# Antibody loops on a polar face of GNAT10

A surface that mixes lysines and other polar side chains with a few hydrophobic ones poses a problem of desolvation. A binder has to displace water from these groups and make up the cost with well-placed hydrogen bonds, ion pairs and close packing. Here that surface belonged to the chloroplastic GCN5-related N-acetyltransferase 10 (GNAT10) of Arabidopsis thaliana, and the binder was an antibody Fv.

Target sequence: CASTESLTSLTQNNAAEIELKYLVSQHGWDVRRLNRDDEDEIRRVSLVQAEAFHIPLALFDDFFFMFFQAEVLSALLYKLKNSPPDRYACLVAEQTSETETLSSSSVVGVVDVTAQTESSVLRYFPGVEEYLYVSGLAVSKSQRRKKMASTLLKACDVLCYLWGFKLLALRAYEDDAAARNLYSNAGYSVVETDPLWTSTWIGRKRRVLMSKRFS

Starting Fv: VH: EVQLVESGGGLVQPGGSLRLSCAASGFTFSDYYIHWVRQAPGKGLEWVAYISSSGSYTSYADSVKGRFTISADTSKNTAYLQMNSLRAEDTAVYYCAREWELPDAFDIWGQGTLVTVSS VL: DIQMTQSPSSLSASVGDRVTITCRASQSISSYLAWYQQKPGKAPKLLIYAASSLQSGVPSRFSGSRSGTDFTLTISSLQPEDFATYYCQQSYSTPYTFGQGTKVEIK

Predicted structure:
Amino acid sequence: CASTESLTSLTQNNAAEIELKYLVSQHGWDVRRLNRDDEDEIRRVSLVQAEAFHIPLALFDDFFFMFFQAEVLSALLYKLKNSPPDRYACLVAEQTSETETLSSSSVVGVVDVTAQTESSVLRYFPGVEEYLYVSGLAVSKSQRRKKMASTLLKACDVLCYLWGFKLLALRAYEDDAAARNLYSNAGYSVVETDPLWTSTWIGRKRRVLMSKRFS
Amino acid sequence: EVQLVESGGGLVQPGGSLRLSCAASGFTFSDYYIHWVRQAPGKGLEWVAYISSSGSYTSYADSVKGRFTISADTSKNTAYLQMNSLRAEDTAVYYCAREWELPDAFDIWGQGTLVTVSS
Amino acid sequence: DIQMTQSPSSLSASVGDRVTITCRASQSISSYLAWYQQKPGKAPKLLIYAASSLQSGVPSRFSGSRSGTDFTLTISSLQPEDFATYYCQQSYSTPYTFGQGTKVEIK
């Protein structure tokens, strides 16, 4: 039996519902699944995602942000409605309170984890039929350098173990050294870089496929 | 220069108390986690406790839980380890060390301060 | 708690030798593994972080690698100043734990 605080907490509560239990509690961050019955939390998560990925425009930015947030919210609701609970999770990070109960309004980081079977990944892993894909990692700017992103990634590991998967995968831009270092520290290794001709032909930035195996 | 300087070590009888200080200079104290690591004479390294960069969150090794308290004063760039109910097995050189999320390791250590618990 | 088992406990080698020290974690810790060098009477010094990344200012003869839960520190050509005790340390989860140490003696 693992003696880590996060694993112990999960095993103590495994007879109940996974959606309401902390997967990892470290460094002042509690990471759990998004509560799909809490409409206010869903809206807050969509805002965190929208703020992290929105590209501000010089004119009419407020209008475009509202539209973008509505698209983000719609996508989140679709995944929550149409995915089995052991094949998709939105993980949320909130600040641990030792002396006061903080409300769920303190969500400041998110990441999506989705079971996938894409051949673009599986061709590198003979004998693996499915994997968990990590995407949408968003941490508020004021909370960087405080171990929130790495704690969210540790929670992805816990979920991978609980769901019985042997492979985690993600993609990062080749020129994003901070993201690549974060993922390397978390045990992800580069598997494949986009072909050079795709970047020169259409000018898009190259991405790297990174993976983390278990067992 | 980036430095951590420990102080407050000394000789104390079993059951006594002692407070160690870790003074930081040359870097922004609130950006880092501060850890205490101890080393008994002739033995290996043992992690003791840490405090988060905000000062709000702490974690302790089982061997010291309930007896030691880590705290920090960010206005003074100093972390503290309050050690109560000291036992002979707490005899060690106590180091403070800092940790950043990346590289997720202790990159700067103090020189250590010796705590001897003996009757 | 995650146990870190380090081997050998000591070794003797000549200047110029290739030296390998291993560390095994009792469970998966991903790449949350650091290597430290400690000389008598001094504080530990960080050599390797994230299992394989070399800390700034550390000579390139030091390297680290990972295979599953097994981690290796290699000194490609041992120098007289490398006489020290070496520790591995996991930072995957609290309590953070160290290996018991490997003392390297120069003949």
């Amino acid at each position: 039996c693992a003696s880590t605080e996060s694993l112990t907490s999960l095993t103590q509560n495994n007879a109940a519902e996974i959606e309401l239990k902390y997967l990892v509690s470290q460094h002042g961050w509690d990471v759990r699944r998004l509560n799909r019955d809490d409409e206010d939390e869903i809206r807050r998560v969509s805002l965190v995602q929208a703020e992290a990925f929105h590209i501000p425009l010089a004119l009419f930015d407020d209008f475009f942000f509202m539209f973008f947030q509505a698209e983000v919210l719609s996508a989140l609701l679709y995944k929550l409605k149409n995915s089995p609970p052991d094949r998709y999770a939105c993980l949320v990070a909130e600040q641990t309170s030792e002396t006061e109960t903080l409300s769920s309004s303190s969500v400041v980081g998110v990441v999506d984890v989705t079971a996938q079977t894409e051949s673009s990944v599986l061709r590198y892993f003979p004998g693996v039929e499915e994997y968990l894909y990590v995407s949408g990692l968003a941490v508020s700017k004021s909370q960087r350098r405080k171990k929130m992103a790495s704690t969210l990634l540790k929670a992805c590991d816990v979920l991978c173990y609980l769901w019985g998967f042997k492979l985690l995968a993600l993609r990062a831009y080749e020129d994003d050294a901070a993201a690549r270092n974060l993922y390397s520290n978390a045990g992800y290794s580069v598997v494949e870089t986009d072909p050079l001709w795709t970047s020169t032909w259409i000018g898009r930035k190259r991405r790297v496929l990174m993976s983390k195996r278990f067992s | 220069e980036v430095q951590l300087v420990e102080s407050g070590g000394g000789l104390v009888q079993p059951g006594g108390s002692l407070r160690l200080s870790c003074a930081a200079s040359g870097f922004t104290f609130s950006d880092y986690y501060i850890h205490w690591v101890r080393q008994a004479p002739g033995k290996g390294l043992e992690w003791v406790a840490y405090i988060s960069s905000s000062g709000s969150y702490t974690s302790y090794a089982d061997s010291v839980k309930g007896r030691f308290t880590i705290s920090a004063d960010t206005s003074k760039n100093t972390a503290y380890l309050q050690m109560n109910s000291l036992r002979a097995e707490d005899t060690a050189v106590y180091y403070c060390a800092r940790e950043w999320e990346l590289p997720d390791a202790f990159d700067i250590w103090g020189q250590g301060t010796l705590v001897t618990v003996s009757s | 708690d995650i146990q870190m088992t380090q081997s050998p406990s000591s070794l003797s080698a000549s200047v110029g030798d290739r030296v390998t020290i291993t560390c095994r974690a009792s469970q998966s810790i991903s790449s949350y593994l650091a290597w430290y060098q400690q000389k008598p009477g001094k504080a530990p010094k960080l050599l390797i972080y994230a299992a394989s990344s070399l800390q700034s200012g550390v000579p390139s003869r030091f390297s680290g690698s990972r295979s599953g839960t097994d981690f290796t520190l290699t000194i490609s050509s041992l120098q007289p100043e490398d006489f020290a005790t070496y520790y591995c340390q996991q930072s995957y989860s609290t309590p953070y734990t160290f290996g018991q140490g490997t003392k390297v003696e120069i003949k």

Binder residues are marked HC (heavy chain) or LC (light chain), and numbering is sequential along each chain. All structures and binding effects were computed, and none was tested experimentally.

## The HC loops and their LC neighbours

Variant 1 combined S to Y at HC position 59 with S to Y at LC position 91, and computed binding stayed as poor as at the start. The substitutions put large aromatic rings in CDR-H2 and CDR-L3. Neither this variant nor the starting Fv had a reliable placement on the target, and the starting Fv remained the current lead.

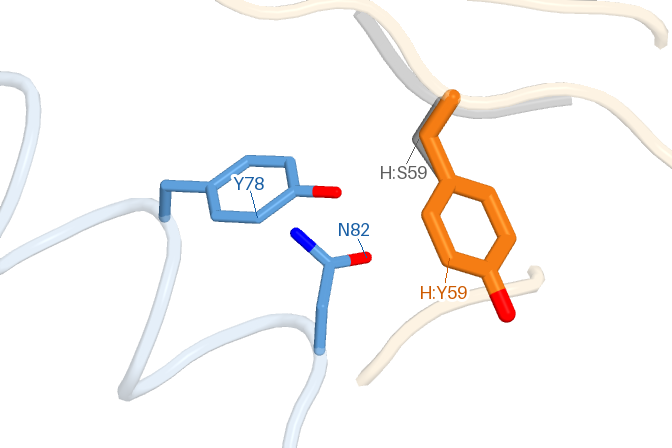
S to Y at HC position 59 near target Y78 and N82, with the old binder laid onto the new pose, the old side chain gray, the new one orange and target residues blue. These views use one predicted model apiece and draw its polar contacts as dashes; the discussion ignores those that don't recur across predictions.

Variant 2 paired S to Y at HC position 59 with L to M at HC position 102, leaving predicted affinity equally poor. Methionine offered CDR-H3 a more flexible hydrophobic side chain, but the binding mode remained uncertain, and the pair was dropped.

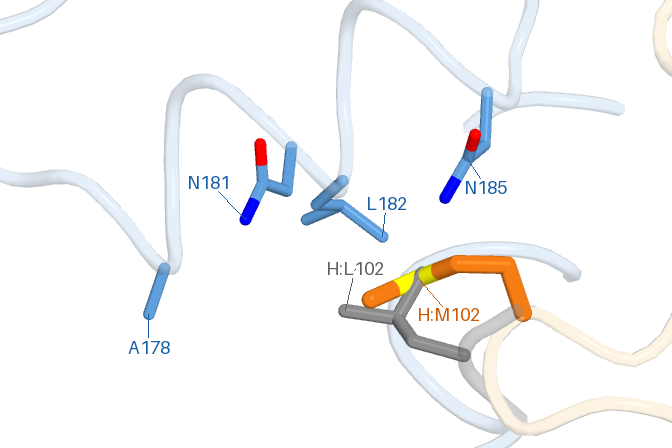
L to M at HC position 102, with target A178, N181, L182 and N185.

In variant 3, Y to S at HC position 50 and E to L at HC position 101 brought neither a predicted gain nor a loss. Removing a ring from CDR-H2 and a negative charge from CDR-H3 left the Fv without a credible docking position. Neither substitution was kept.

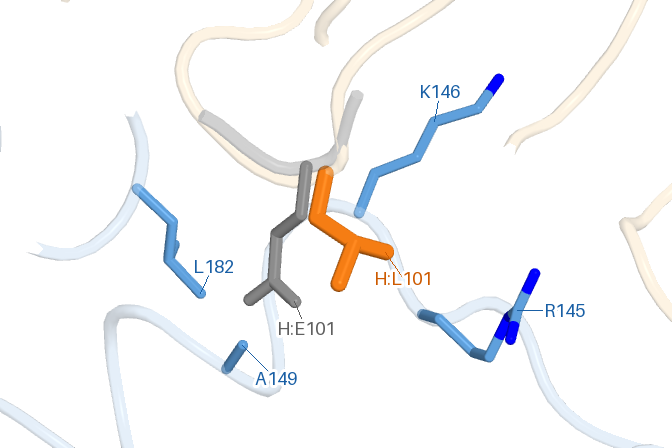
E to L at HC position 101, with target R145, K146, A149 and L182 and the old binder superimposed on the new pose.

Variant 4, with S to Y at HC position 59 and A to Y at LC position 50, performed as poorly in silico as the current lead. Tyrosine can both pack and hydrogen bond, yet adding it to CDR-H2 and CDR-L2 defined no dependable interface. The variant was set aside.

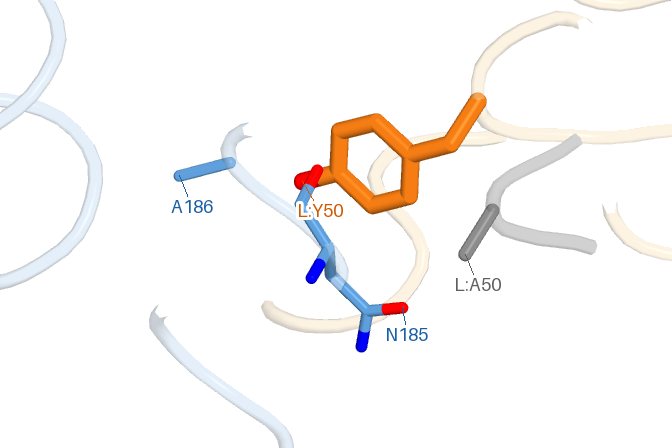
A to Y at LC position 50, with target N185 and A186.

Variant 5 carried S to D at HC position 30 and S to Y at HC position 59, and computed binding was again unchanged. With an added carboxylate in CDR-H1 and a ring in CDR-H2, its placement was still unresolved. Despite the tie, it became the current lead, so both substitutions were carried forward.

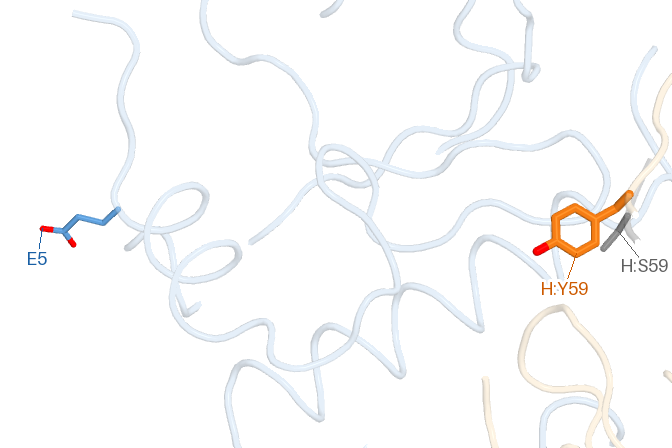
S to Y at HC position 59, with target E5.

Variant 6 made D to S at HC position 30 and W to Y at HC position 100, with predicted affinity remaining just as low. The reversion and the smaller CDR-H3 ring yielded no contacts firm enough to interpret. Variant 5 stayed the current lead.

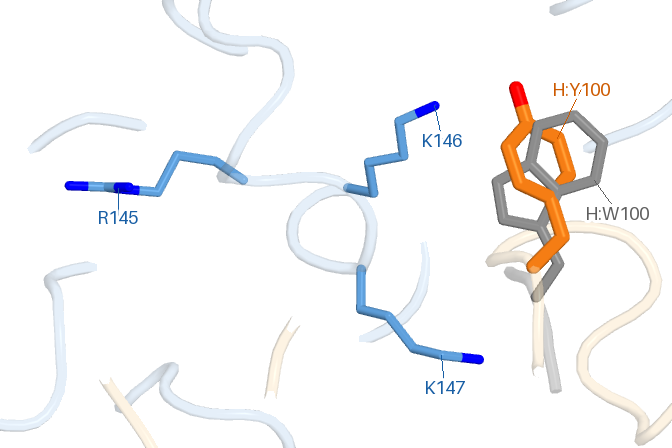
W to Y at HC position 100, with target R145, K146 and K147.

## CDR-H1, CDR-H3 and CDR-L3

Variant 7 substituted Y to W at HC position 33 and produced a large predicted gain. The Fv now had a defined pose, in which this CDR-H1 tryptophan lay against target H27, K146 and K147 and hydrogen bonded to the backbone of target R145. The broad indole plausibly anchored the loop by covering the histidine and the aliphatic stems of the lysines while also supplying a polar contact. This became the current lead.

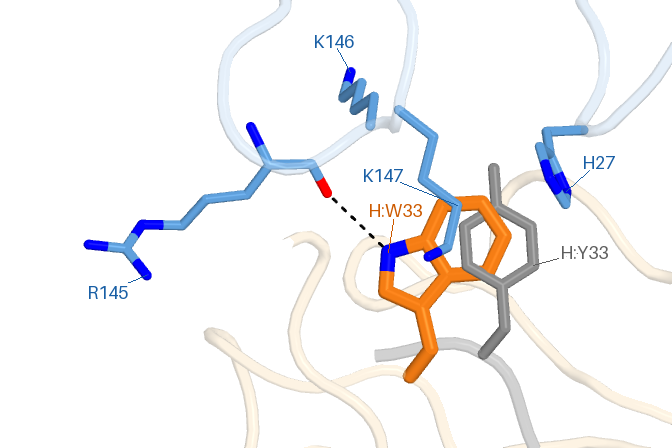
Y to W at HC position 33, with target H27, R145, K146 and K147.

With D to S at HC position 30, variant 8 showed about the same computed binding. Neither side chain made lasting contact with the target, which probably explained why the charge mattered so little. The current lead kept its aspartate.

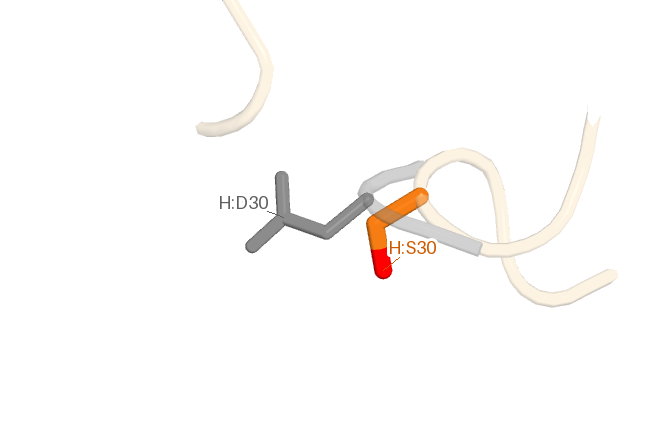
D to S at HC position 30, with no target residue close enough to draw.

Variant 9 combined W to K at HC position 100, E to Q at HC position 101, P to K at HC position 103 and Y to Q at LC position 96, and predicted affinity decreased sharply. In the current lead, HC W100 rested on target R145, while HC E101 hydrogen bonded to that residue's backbone and packed against target R145 and K147. HC P103 grazed target N185, and LC Y96 lay against target H27.

After substitution, the Fv adopted a different pose, with the new residues only brushing target E39, L77, D37 and K81, respectively. A more positive CDR-H3 may have been repelled by the target's basic R145 to K147 stretch, although lost aromatic packing could also have contributed. No single cause was isolated, and the set was discarded.

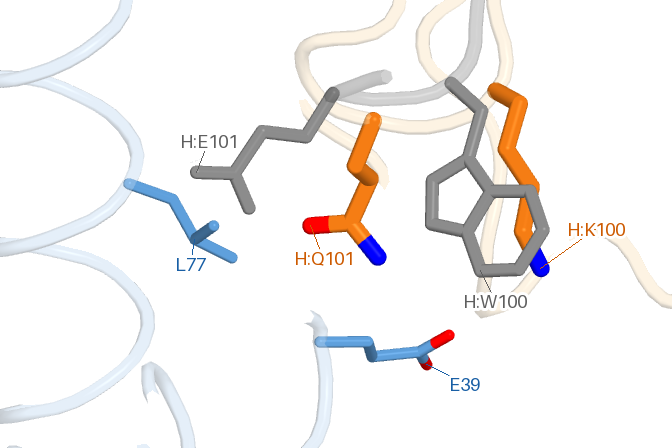
E to Q at HC position 101 and W to K at HC position 100, with target E39 and L77 and the old binder overlaid on the new pose.

Variant 10, carrying D to S at HC position 30, W to Y at HC position 33 and L to F at HC position 102, underperformed in silico by a wide margin. HC W33 had engaged target H27 and the basic stretch, and HC L102 had packed against target L182 and N185. Now the Fv could no longer be placed reliably. Undoing the substitution of variant 7 was a likely cause, though a poor fit for phenylalanine could not be excluded. Variant 7 remained the current lead.

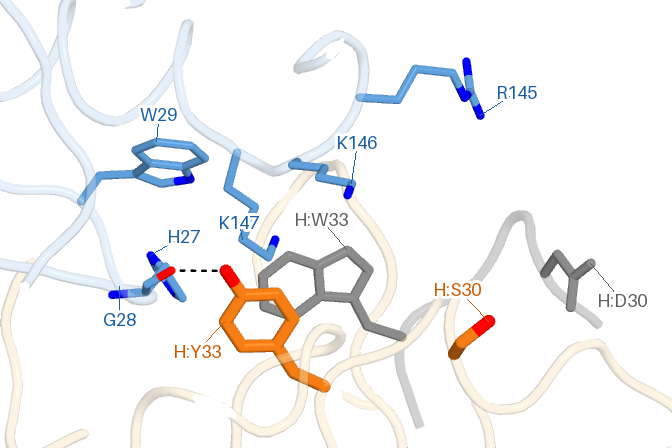
W to Y at HC position 33 and D to S at HC position 30, with target H27, G28, W29, R145, K146 and K147.

Variant 11 made D to S at HC position 30, W to Y at HC position 33, Y to S at HC position 59, E to D at HC position 101 and Y to W at LC position 92, and computed binding went up. The pose shifted. In CDR-L3, LC W92 retained the tyrosine's backbone hydrogen bonds to target Q26 and K154, but its packing extended beyond K154 to D157, V158 and Y161 along the same target helix.

HC D101 exchanged the glutamate's contacts with target R145 for backbone-mediated hydrogen bonds with target K147, which HC E99 and W100 also newly engaged. HC Y33 packed against target H27 and K147 and hydrogen bonded to the H27 backbone. HC positions 30 and 59 had no persistent contacts before or after. A hydrogen bond from HC Y50 to target H27 was lost, as was packing of LC Y32 on target A186 and LC A50 on target N185.

Tryptophan at HC position 33 was therefore dispensable in this setting. Wider coverage of the helix and a shorter acid beside the basic stretch may both have helped, but neither was tested alone. This variant became the current lead.

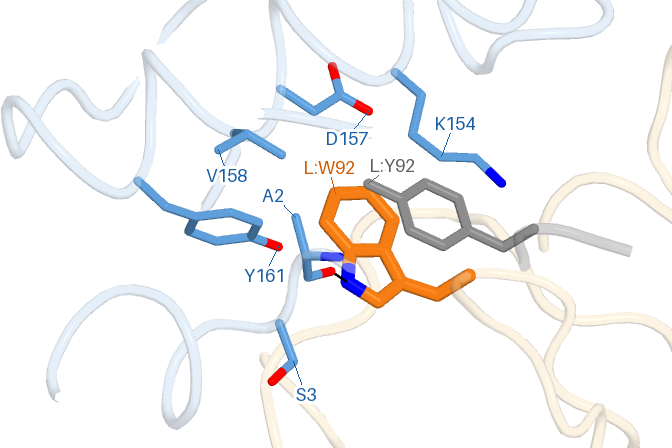
Y to W at LC position 92, with target A2, S3, K154, D157, V158 and Y161.

## CDR-H2 and CDR-L2

In variant 12, S to D at HC position 54 was predicted to destabilize the complex. The CDR-H2 serine had no stable partner, whereas the aspartate formed a salt bridge with target K146. Hydrogen bonds also appeared from HC Y50 to target H27 and from LC S28 to target Y161. However, HC Y33 lost its packing and hydrogen bond with target H27, and HC Y57 left target T96. The ion pair apparently did not repay that disruption, and the substitution was rejected.

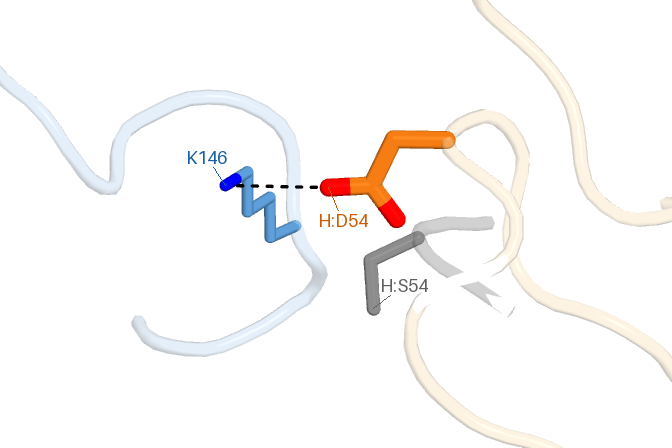
S to D at HC position 54, with target K146.

Variant 13 substituted Y to Q at HC position 57, giving a large predicted loss. The CDR-H2 tyrosine had covered target H27, G28 and T96. Glutamine still met H27 and G28 and hydrogen bonded to the H27 backbone, but no longer reached T96. Elsewhere, HC D31 gained a salt bridge with target R145, while HC Y50 lost its bond to the target H27 backbone and LC S30 and W92 lost contact with target Y161. The rigid ring may have helped seat both chains. The current lead kept its tyrosine.

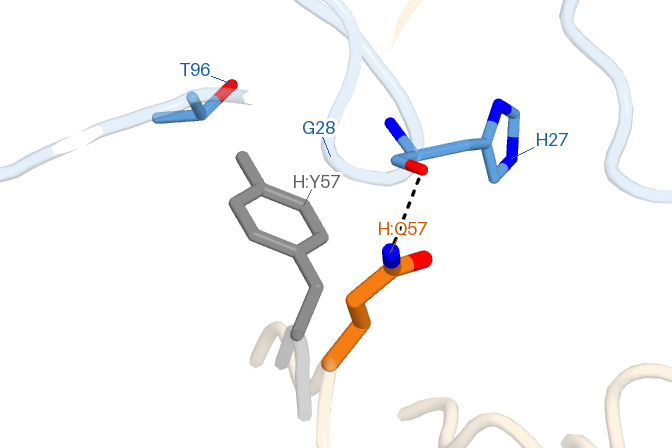
Y to Q at HC position 57, with target H27, G28 and T96.

Variant 14 introduced S to Y at LC position 53, and computed binding went down. The CDR-L2 serine had only skimmed target S184. Tyrosine packed against it and hydrogen bonded to target S189 and the Y188 backbone. CDR-H3 also gained contacts with target R145, K147 and N181. In exchange, HC Y57 came off target H27 and T96, and HC D101 lost its bond to the target K147 backbone. Fitting the larger ring may have pulled the Fv away from more valuable contacts, and it was not retained.

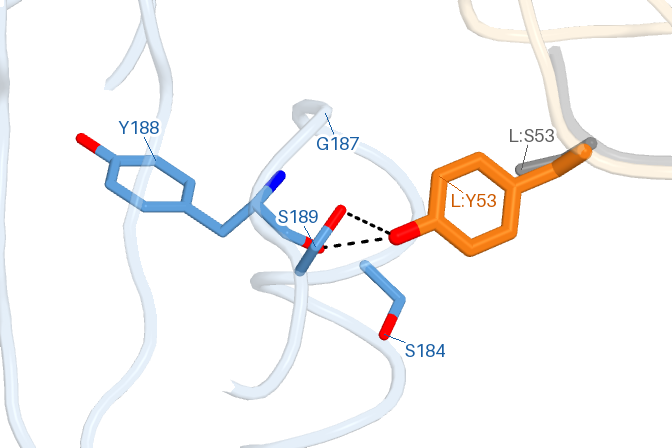
S to Y at LC position 53, with target S184, G187, Y188 and S189.

## The whole interface

Variant 11 was the best design overall, with a large predicted gain over the start and an interface modelled with moderate confidence. After its reversions, the only net substitutions were E to D at HC position 101 and Y to W at LC position 92.

Final Fv: VH: EVQLVESGGGLVQPGGSLRLSCAASGFTFSDYYIHWVRQAPGKGLEWVAYISSSGSYTSYADSVKGRFTISADTSKNTAYLQMNSLRAEDTAVYYCAREWDLPDAFDIWGQGTLVTVSS VL: DIQMTQSPSSLSASVGDRVTITCRASQSISSYLAWYQQKPGKAPKLLIYAASSLQSGVPSRFSGSRSGTDFTLTISSLQPEDFATYYCQQSWSTPYTFGQGTKVEIK

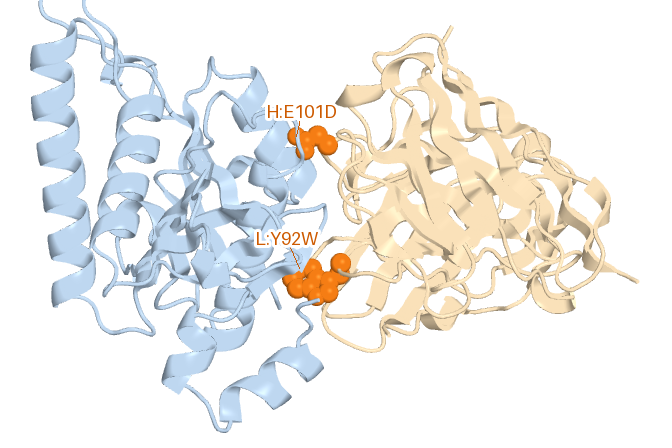
The final complex, with the target pale blue, the binder pale orange and side chains that differ from the start as orange spheres.

The predictions favored aromatic packing at two places. HC Y33, Y50 and Y57 gathered around target H27, while the large ring of LC W92 covered the target helix from K154 to Y161. They also favored an acidic CDR-H3, where HC E99 and D104 paired with target K147, HC D104 also reached target K154, and HC D101 hydrogen bonded with target K147. Aliphatic HC L102 lay against target S150, L182 and N185, and the small polar LC S30 and S31 hydrogen bonded to target K212. Several of these positions were never varied alone, so their preferences were inferred from contacts.

The predictions disfavored replacing the ring of HC Y57 with glutamine, and making CDR-H3 more positive while removing aromatics. They also argued against aspartate at HC position 54 and tyrosine at LC position 53, where new peripheral contacts came with lost packing around target H27.